User: What is the target, and where does the binder sit?

Advisor: The target is a Dysgonomonas protein containing a CdiA C-terminal tRNA nuclease domain, and the sequence may cover just one domain. A helical minibinder of 82 residues sits against its strands and neighboring loops. Every complex here is a computed model, so the binding outcomes are predictions, not measurements.

User: These are the starting sequences.

Target: MEDIKCECSELISYPLIVLEEQKSKIVFENKNRIEINKITVDGCQITDERPRCDYLLIKVDENTEYFVELKGHDINRALEQIEATIPRLSKDMRQQKKYCFIISVRTPMSSTQIQNIAKSYKKKYNAELIMKSSPGSHTL

Binder: NSKSEKIDKILDQAIDIILFILENKEKLSPEEKIKKLIGAAALIKKYQRKSKDDDDDDDDDERRELGRNLAAYIEDEKDDLQ

Backbone model:
Amino acid sequence: MEDIKCECSELISYPLIVLEEQKSKIVFENKNRIEINKITVDGCQITDERPRCDYLLIKVDENTEYFVELKGHDINRALEQIEATIPRLSKDMRQQKKYCFIISVRTPMSSTQIQNIAKSYKKKYNAELIMKSSPGSHTL
Amino acid sequence: NSKSEKIDKILDQAIDIILFILENKEKLSPEEKIKKLIGAAALIKKYQRKSKDDDDDDDDDERRELGRNLAAYIEDEKDDLQ
Repeated sequence: MEDIKCECSELISYPLIVLEEQKSKIVFENKNRIEINKITVDGCQITDERPRCDYLLIKVDENTEYFVELKGHDINRALEQIEATIPRLSKDMRQQKKYCFIISVRTPMSSTQIQNIAKSYKKKYNAELIMKSSPGSHTL
Repeated sequence: NSKSEKIDKILDQAIDIILFILENKEKLSPEEKIKKLIGAAALIKKYQRKSKDDDDDDDDDERRELGRNLAAYIEDEKDDLQ
């Protein structure tokens, strides 16, 4: 479990938090302006050759973790990237409450397949798996 | 669905403007911010007109709600700049 680098971390409380990669977007709505630690994972926190997602957001008061992959066209690759990031950066891989977002999957492959993977994420990681086409949104 | 994609791109364009403002807060004058916010609001209004077919899936409902929330955000920002 790796320490978060100061230079990759930004403490923000903006009412809208927009994450973007190559025109793929998710908007996190933060109407109550709660404190969020935004971590740039790809290209900052993790720079080696191992898989990793794009961003990690953490609600400072609750420690709820939001793992975000923005270019999820290949769902198996996107799942691999999130699953490799969790054990490196999560406070507690098994117990910490998490959300895992994969953006730019316009239509999930199969509802049944997605439901089964989502059930596995709840058991393994205490995580909600959420797939959205771009532009996506989520209320914090 | 090519038509749905074109409609979603209107919302994308509005979000691009908002992101540009957020990334350039110190560089933009209040007048430049207001001008860009007016442009974003016009795009959201256009999106709202074109996305009124409500027999779509859950993703379309979420996007319409995002559009309403972005419109509200824009009005709050304009008020803060006055």

How do they meet?

Advisor: On binder helix 1, Leu11, Ile15 and Leu19 cover target Val18, Glu20, Lys25, Val27 and Pro135, while Asp12 and Asp16 form salt bridges with target Lys25. On helix 3, Glu62 pairs with target Lys132, Arg63 hydrogen-bonds to target Ser133 and Ser134, and Asn69 to target Glu29. Binder Leu66 rests on target Val27 and Ser137, and binder Leu70 and Tyr73 on the target's Pro15–Leu16 patch. This design is the first baseline, and all mutations are in the binder.

User: What does Glu62Arg + Leu70Met do?

Advisor: It makes a far poorer predicted binder, with no reliable placement on the target. Arginine puts a positive charge where glutamate paired with target Lys132, which plausibly repels it. Methionine also replaces the leucine against target Leu16, so the blame cannot be assigned.

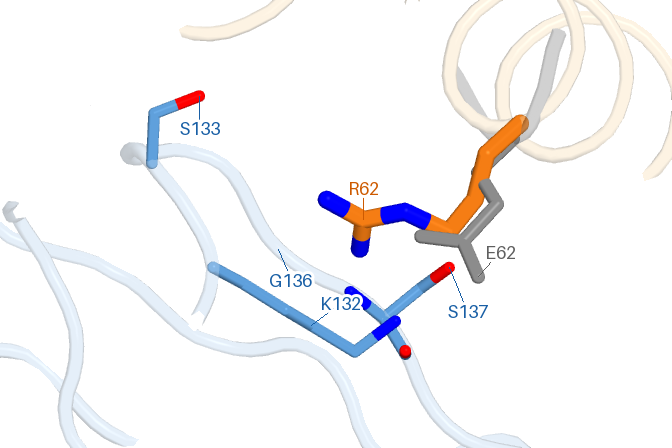
Glu62Arg overlaid on the baseline pose near target Lys132, Ser133, Gly136 and Ser137, with the old side chain gray, the new one orange and target residues blue. These views use one predicted model apiece and draw its polar contacts as dashes; some don't hold up in repeat predictions, and the text doesn't count them.

User: And Asp12Ser + Tyr47Phe?

Advisor: This design is superior by the score and becomes the baseline. Ser12 trades the salt bridge to target Lys25 for a hydrogen bond, suggesting a small neutral partner suffices, though binder Leu70 loses contact with target Leu16. Position 47, on helix 2, has no lasting target contact either way. Neither mutation is tested alone.

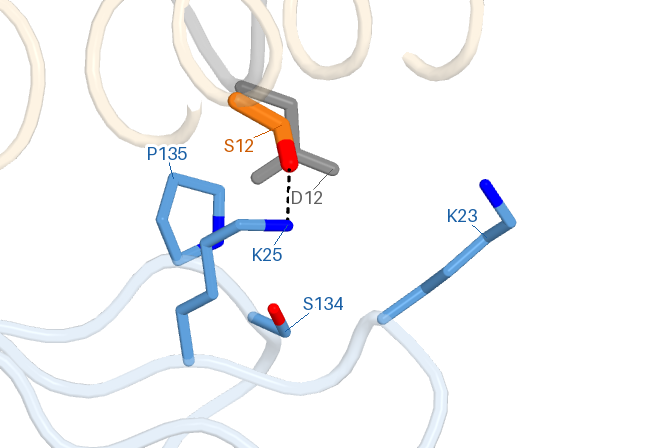
Asp12Ser beside target Lys23, Lys25, Ser134 and Pro135.

User: How does Asp8Thr + Tyr73Leu compare?

Advisor: It is inferior by the score. Thr8 only grazes target Ser134 and Pro135, as aspartate did. Leu73 still meets target Pro15 and Leu16, perhaps less fully than a flat ring. Binder Leu70 regains target Leu16, while binder Leu19 loses target Glu20.

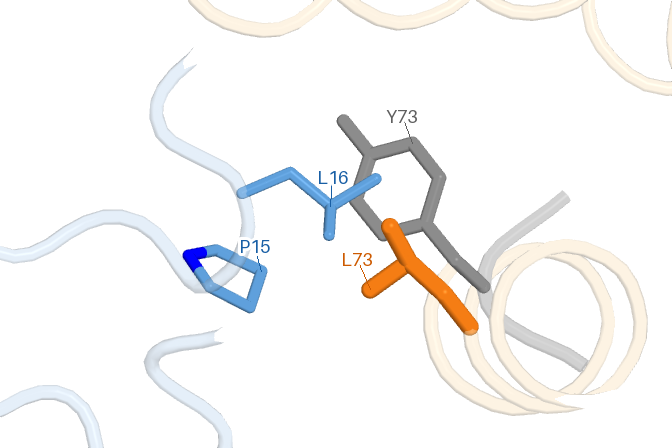
Tyr73Leu with target Pro15 and Leu16.

User: What about Leu66Arg?

Advisor: The result is a much poorer predicted binder, and its docking is uncertain. Leucine lay against target Val27 and Ser137, and a long, charged side chain is probably hard to bury there.

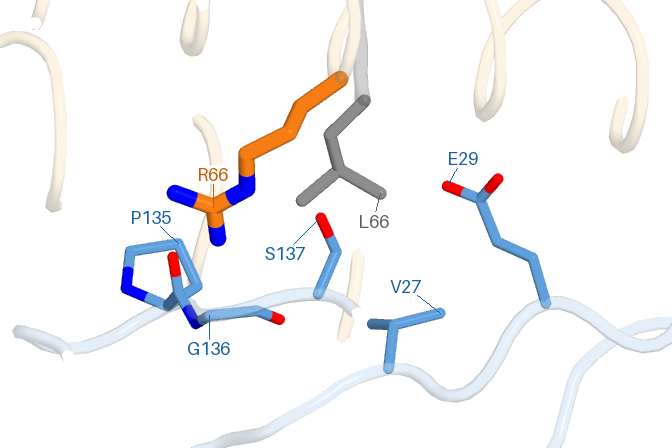
Leu66Arg overlaid on the baseline pose near target Val27, Glu29, Pro135 and Ser137.

User: Asp58Ala + Glu62Asp + Tyr73Phe?

Advisor: By the score it is far inferior, and no dependable pose emerges. Asp58 had no stable target contact. The shorter Asp62 may struggle to reach target Lys132, and Phe73 removes the hydroxyl from the ring on target Pro15 and Leu16. Their effects cannot be separated.

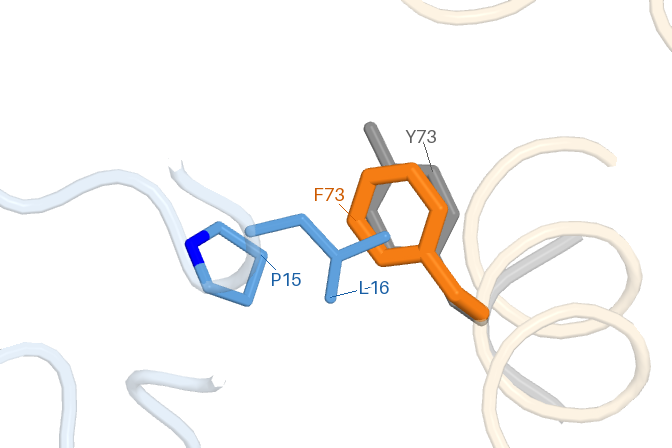
Tyr73Phe overlaid on the baseline pose beside target Pro15 and Leu16.

User: On helix 1, what comes of Asp8Met + Asp16Gln + Ile18Phe?

Advisor: A far poorer predicted binder, without a trustworthy pose. Gln16 removes the charge that paired with target Lys25. The other two mutations add bulk where the binder only brushed target Ser134, Pro135 and Leu16. Either lost attraction or crowding could contribute.

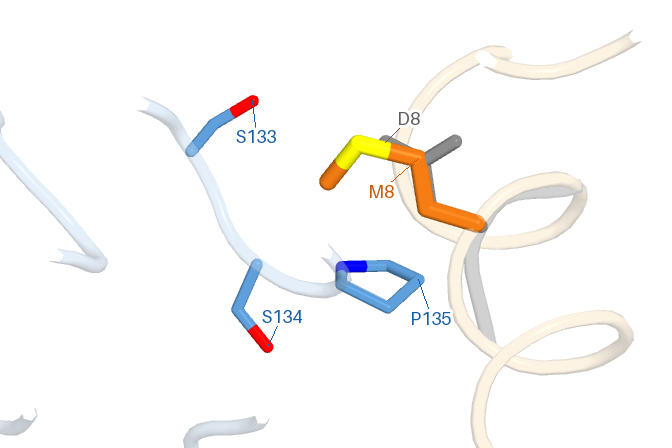
Asp8Met overlaid on the baseline pose near target Ser133, Ser134 and Pro135.

User: What does Glu23Val do?

Advisor: It is far inferior by the score, and the binder cannot be placed with confidence. Glu23 had no persistent target contact, so the contacts do not explain this.

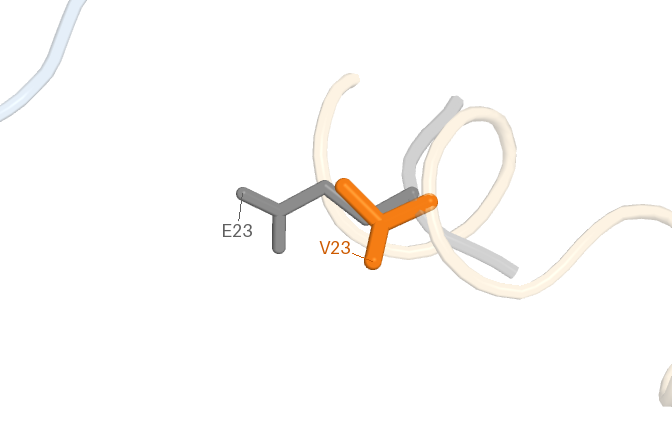
Glu23Val overlaid on the baseline pose, with no target residue near enough to draw.

User: And Leu19Asn + Leu22Gln + Arg63Lys?

Advisor: This is a better predicted binder and the new baseline. Asn19 keeps target Val18 but leaves target Glu20. Leu22 merely skimmed target Leu16 and Val18, whereas Gln22 lies against target Tyr14 and Leu16 and hydrogen-bonds to the latter's backbone, a natural partner for an amide. Lys63 retains hydrogen bonds to target Ser133 and the Ser134 backbone and adds packing on Pro135. Binder Asp59 also bonds to target Ser133, and binder Leu70 regains target Leu16. The credit belongs to the set.

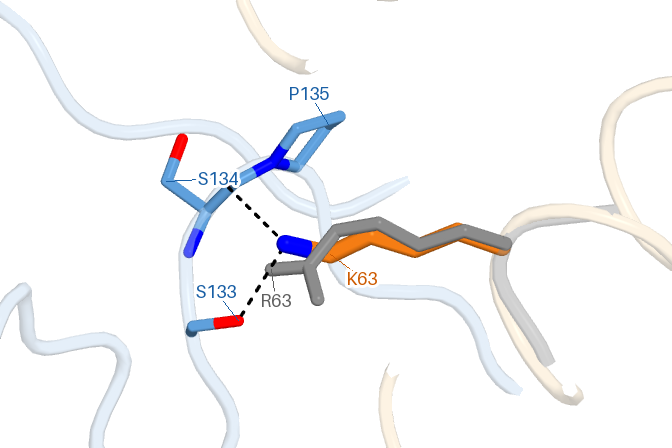
Arg63Lys beside target Ser133, Ser134 and Pro135.

User: How does Leu70Phe fare?

Advisor: The score rates it far inferior. The ring reaches target Val27 as well as Leu16, and binder Leu66 gains target Glu29. However, binder Lys63 loses its bond to the target Ser134 backbone, and binder Asn69 its packing on target Glu29. The extra bulk seems to unsettle helix 3.

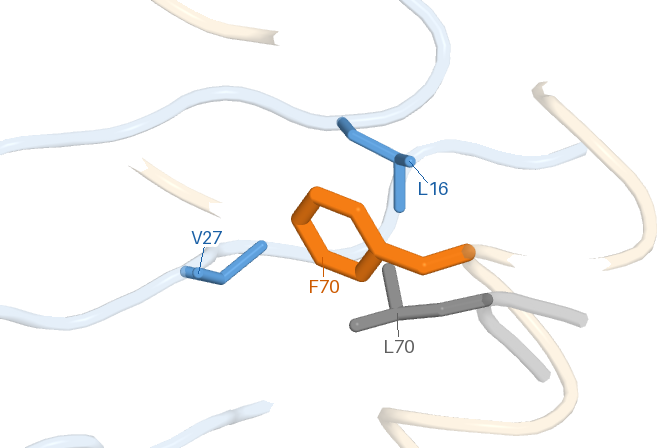
Leu70Phe with target Leu16 and Val27.

User: Glu5Met + Asp8Ile + Gln22Ala?

Advisor: That gives a poorer predicted binder, in a shifted pose. Met5 finds target Lys23, while Ile8 gives up the packing of Asp8 on target Pro135. Ala22 touches target Pro15 and bonds through its backbone to target Arg33, but lacks the amide that held target Leu16. Binder Ile15 slides from target Lys25 and Pro135 toward Leu16, apparently an unfavorable exchange.

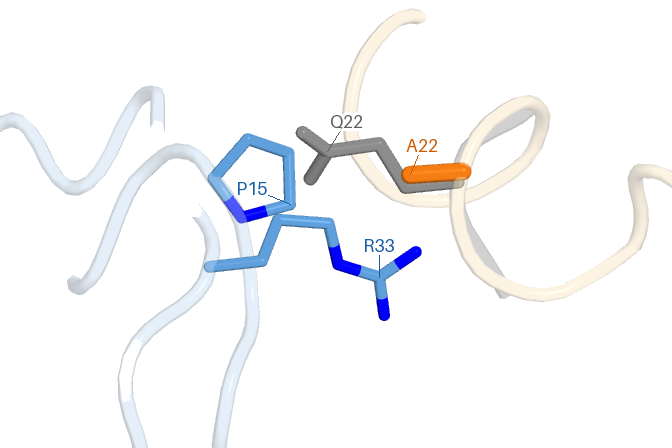
Gln22Ala near target Pro15 and Arg33, with the old binder overlaid on the new pose.

User: What about Ser12Tyr + Asn19Ser + Gln22Val?

Advisor: It is inferior by the score, by a wide margin. Tyr12 hydrogen-bonds to target Lys23 and Ser134 and packs broadly, and Ser19 keeps target Val18. Val22 meets target Tyr14 and Pro15. The hydrogen bonds to target Lys25 and the Leu16 backbone are gone, as is binder Asp8's contact with target Pro135; these losses may outweigh the additions.

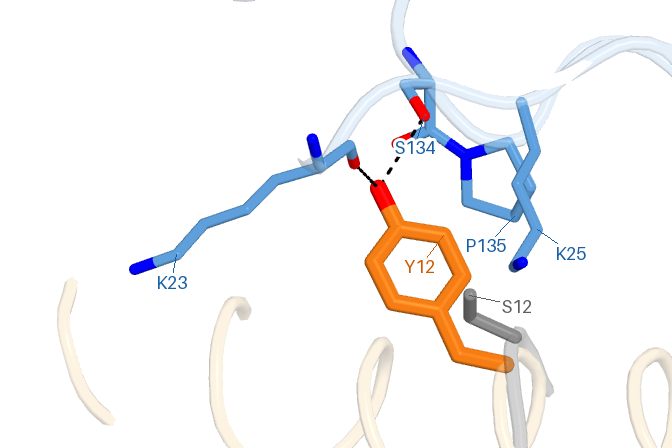
Ser12Tyr among target Lys23, Lys25, Ser134 and Pro135.

User: And Ser12Ile + Glu77Gln?

Advisor: This design is a much poorer predicted binder. Ile12 leans on target Val18 and Lys25 but cannot form serine's hydrogen bond, and Gln77 loses a faint contact with target Arg33. The pose moves: binder Glu5 pairs with target Lys23, while binder Asp8 and Ile15 leave target Pro135. Position 12 may prefer something small and polar, though neither bulky replacement is tested alone.

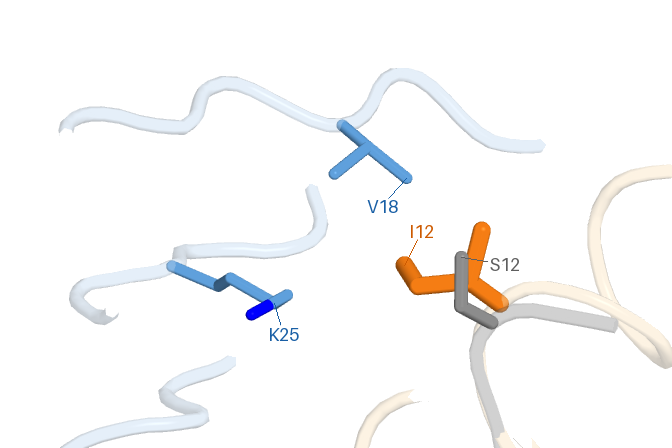
Ser12Ile near target Val18 and Lys25, with the old binder overlaid on the new pose.

User: What does Gln22Tyr give?

Advisor: A design inferior by the score. Tyrosine hydrogen-bonds to target Ser13 and spreads over target Tyr14, Pro15 and Arg33, abandoning the Leu16 backbone. The binder shifts, and its Ile15 again leaves target Lys25 and Pro135. This single mutation suggests that glutamine helps keep helix 1 in register.

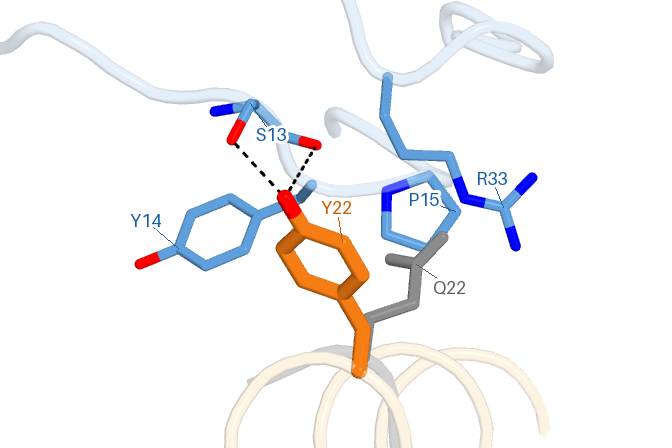
Gln22Tyr near target Ser13, Tyr14, Pro15 and Arg33, with the old binder overlaid on the new pose.

User: How about Leu11Phe?

Advisor: Predicted binding is far poorer. Phenylalanine sits on target Pro135 as leucine did, but binder Asp59 and Lys63 both lose their hydrogen bonds to target Ser133. The ring may be too large beside this loop.

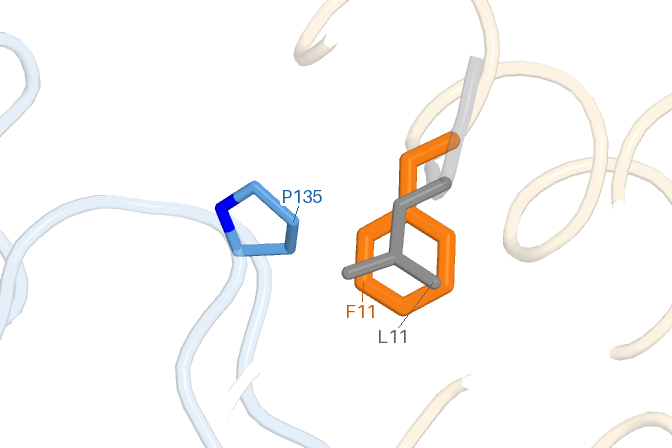
Leu11Phe against target Pro135.

User: What does Glu23Val do on the current baseline?

Advisor: Here it is superior by the score and is carried forward. Unlike glutamate, Val23 packs against target Tyr14, a suitable aromatic partner, and binder Gln22 adds target Pro15. The earlier, opposite result came before Leu19Asn + Leu22Gln + Arg63Lys, so the benefit appears to depend on that background.

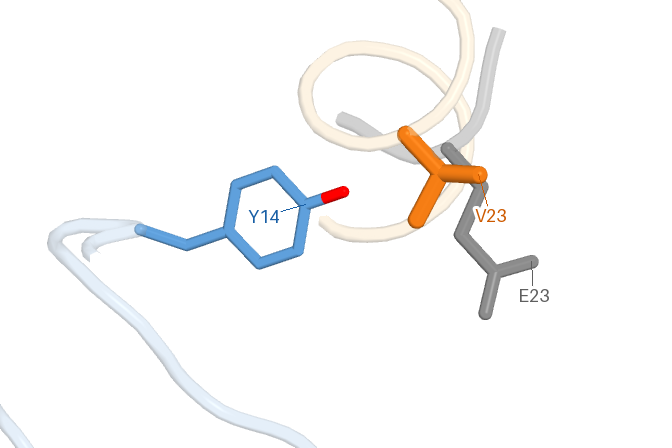
Glu23Val beside target Tyr14.

User: And Leu11Phe with Val23 in place?

Advisor: Once more it is a far poorer predicted binder. It still touches target Pro135, and this time no other contacts change. Lost bonds to target Ser133 therefore cannot be the whole explanation, and a poor fit remains only an inference.

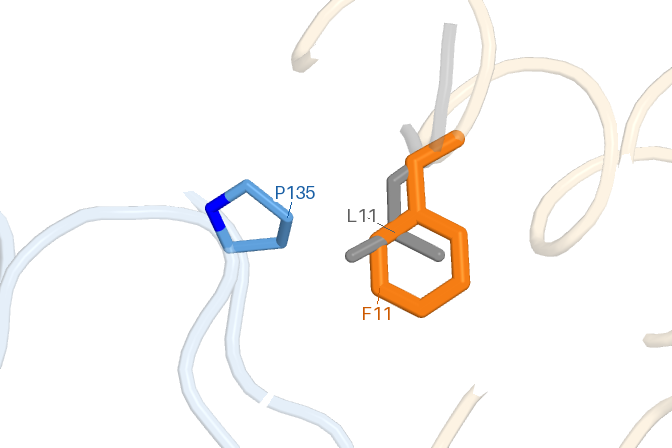
Leu11Phe with target Pro135.

User: Lys25Glu + Lys63Ile + Leu70Val?

Advisor: The combination is far inferior by the score. Binder Glu25 removes a like-charge encounter with target Arg33 and meets target Tyr14. But Ile63 cannot hydrogen-bond to target Ser133 and Ser134, and the shorter Val70 scarcely reaches target Leu16. The pose changes, costing binder Gln22 its bond to the target Leu16 backbone and binder Ile15 its hold on target Pro135. Any benefit from the charge swap is obscured.

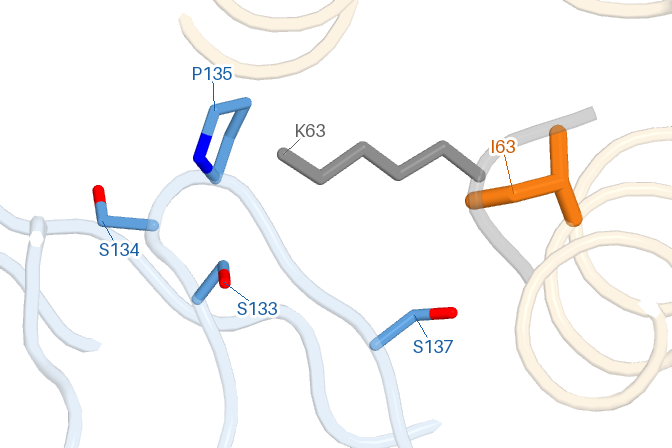
Lys63Ile near target Ser133, Ser134, Pro135 and Ser137.

User: What happens with Lys35Ala?

Advisor: It is about level by the score, so the baseline stays. This helix 2 position has no sustained target contact with either side chain.

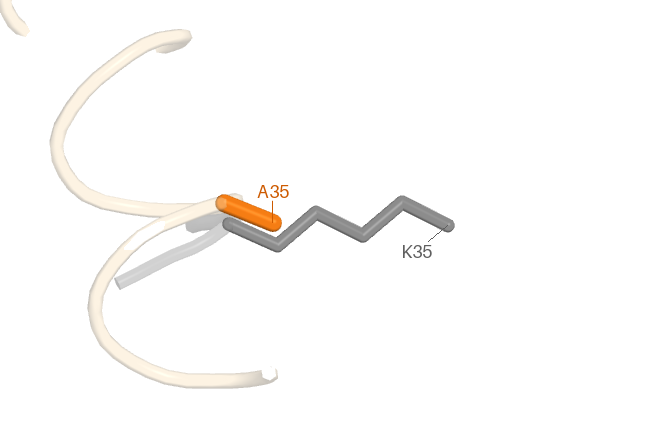
Lys35Ala, with no target residue within drawing range.

User: And Asp59Gly?

Advisor: Predicted binding is essentially unchanged, and the mutation is not kept. Glycine drops the hydrogen bond to target Ser133, which seems dispensable, perhaps because binder Lys63 also serves that residue.

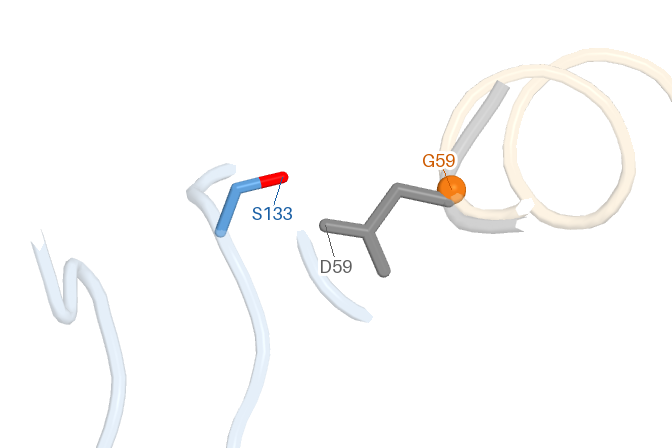
Asp59Gly beside target Ser133.

User: Which design is best overall?

Advisor: The one carrying Asp12Ser + Leu19Asn + Leu22Gln + Glu23Val + Tyr47Phe + Arg63Lys. It is a far better predicted binder than the start, with a confidently modeled interface.

Its sequence is: NSKSEKIDKILSQAIDIINFIQVNKEKLSPEEKIKKLIGAAALIKKFQRKSKDDDDDDDDDEKRELGRNLAAYIEDEKDDLQ

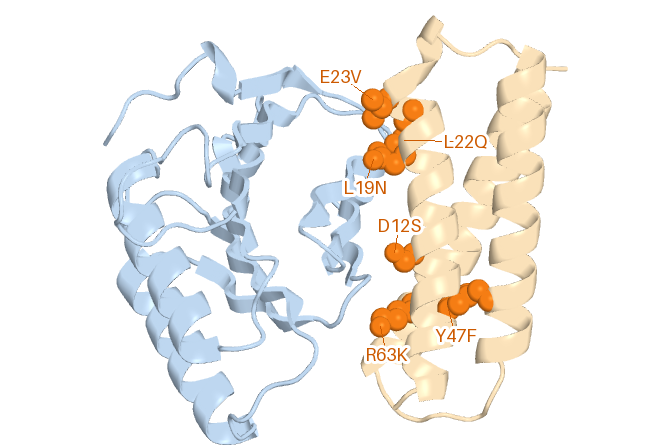
The final complex, with the target pale blue, the binder pale orange and side chains that differ from the start as orange spheres.

User: What does this target want from a binder?

Advisor: The predictions favor an aliphatic center: binder Leu11 on target Pro135, Ile15 across target Val18, Lys25, Val27 and Pro135, Leu66 on target Ser137, and Leu70 on target Leu16. At the edge, they favor binder Gln22 bonding to the target Leu16 backbone, with Val23 on target Tyr14 once Asn19, Gln22 and Lys63 are present.

Polar partners surround this center in the best model: binder Ser12 and Asp16 for target Lys25, Glu62 for target Lys132, Lys63 for target Ser133 and Ser134, and Asn69 for target Glu29. Binder Tyr73 covers target Pro15 and Leu16. Support for these is less direct, since they change only in combinations or not at all. Binder positions 35 and 59 look tolerant.

The predictions argue against phenylalanine at binder positions 11 and 70, arginine at 66, tyrosine at 22 and, more tentatively, bulk at 12. They also disfavor designs that pull binder Ile15 off target Pro135, even when new contacts appear elsewhere.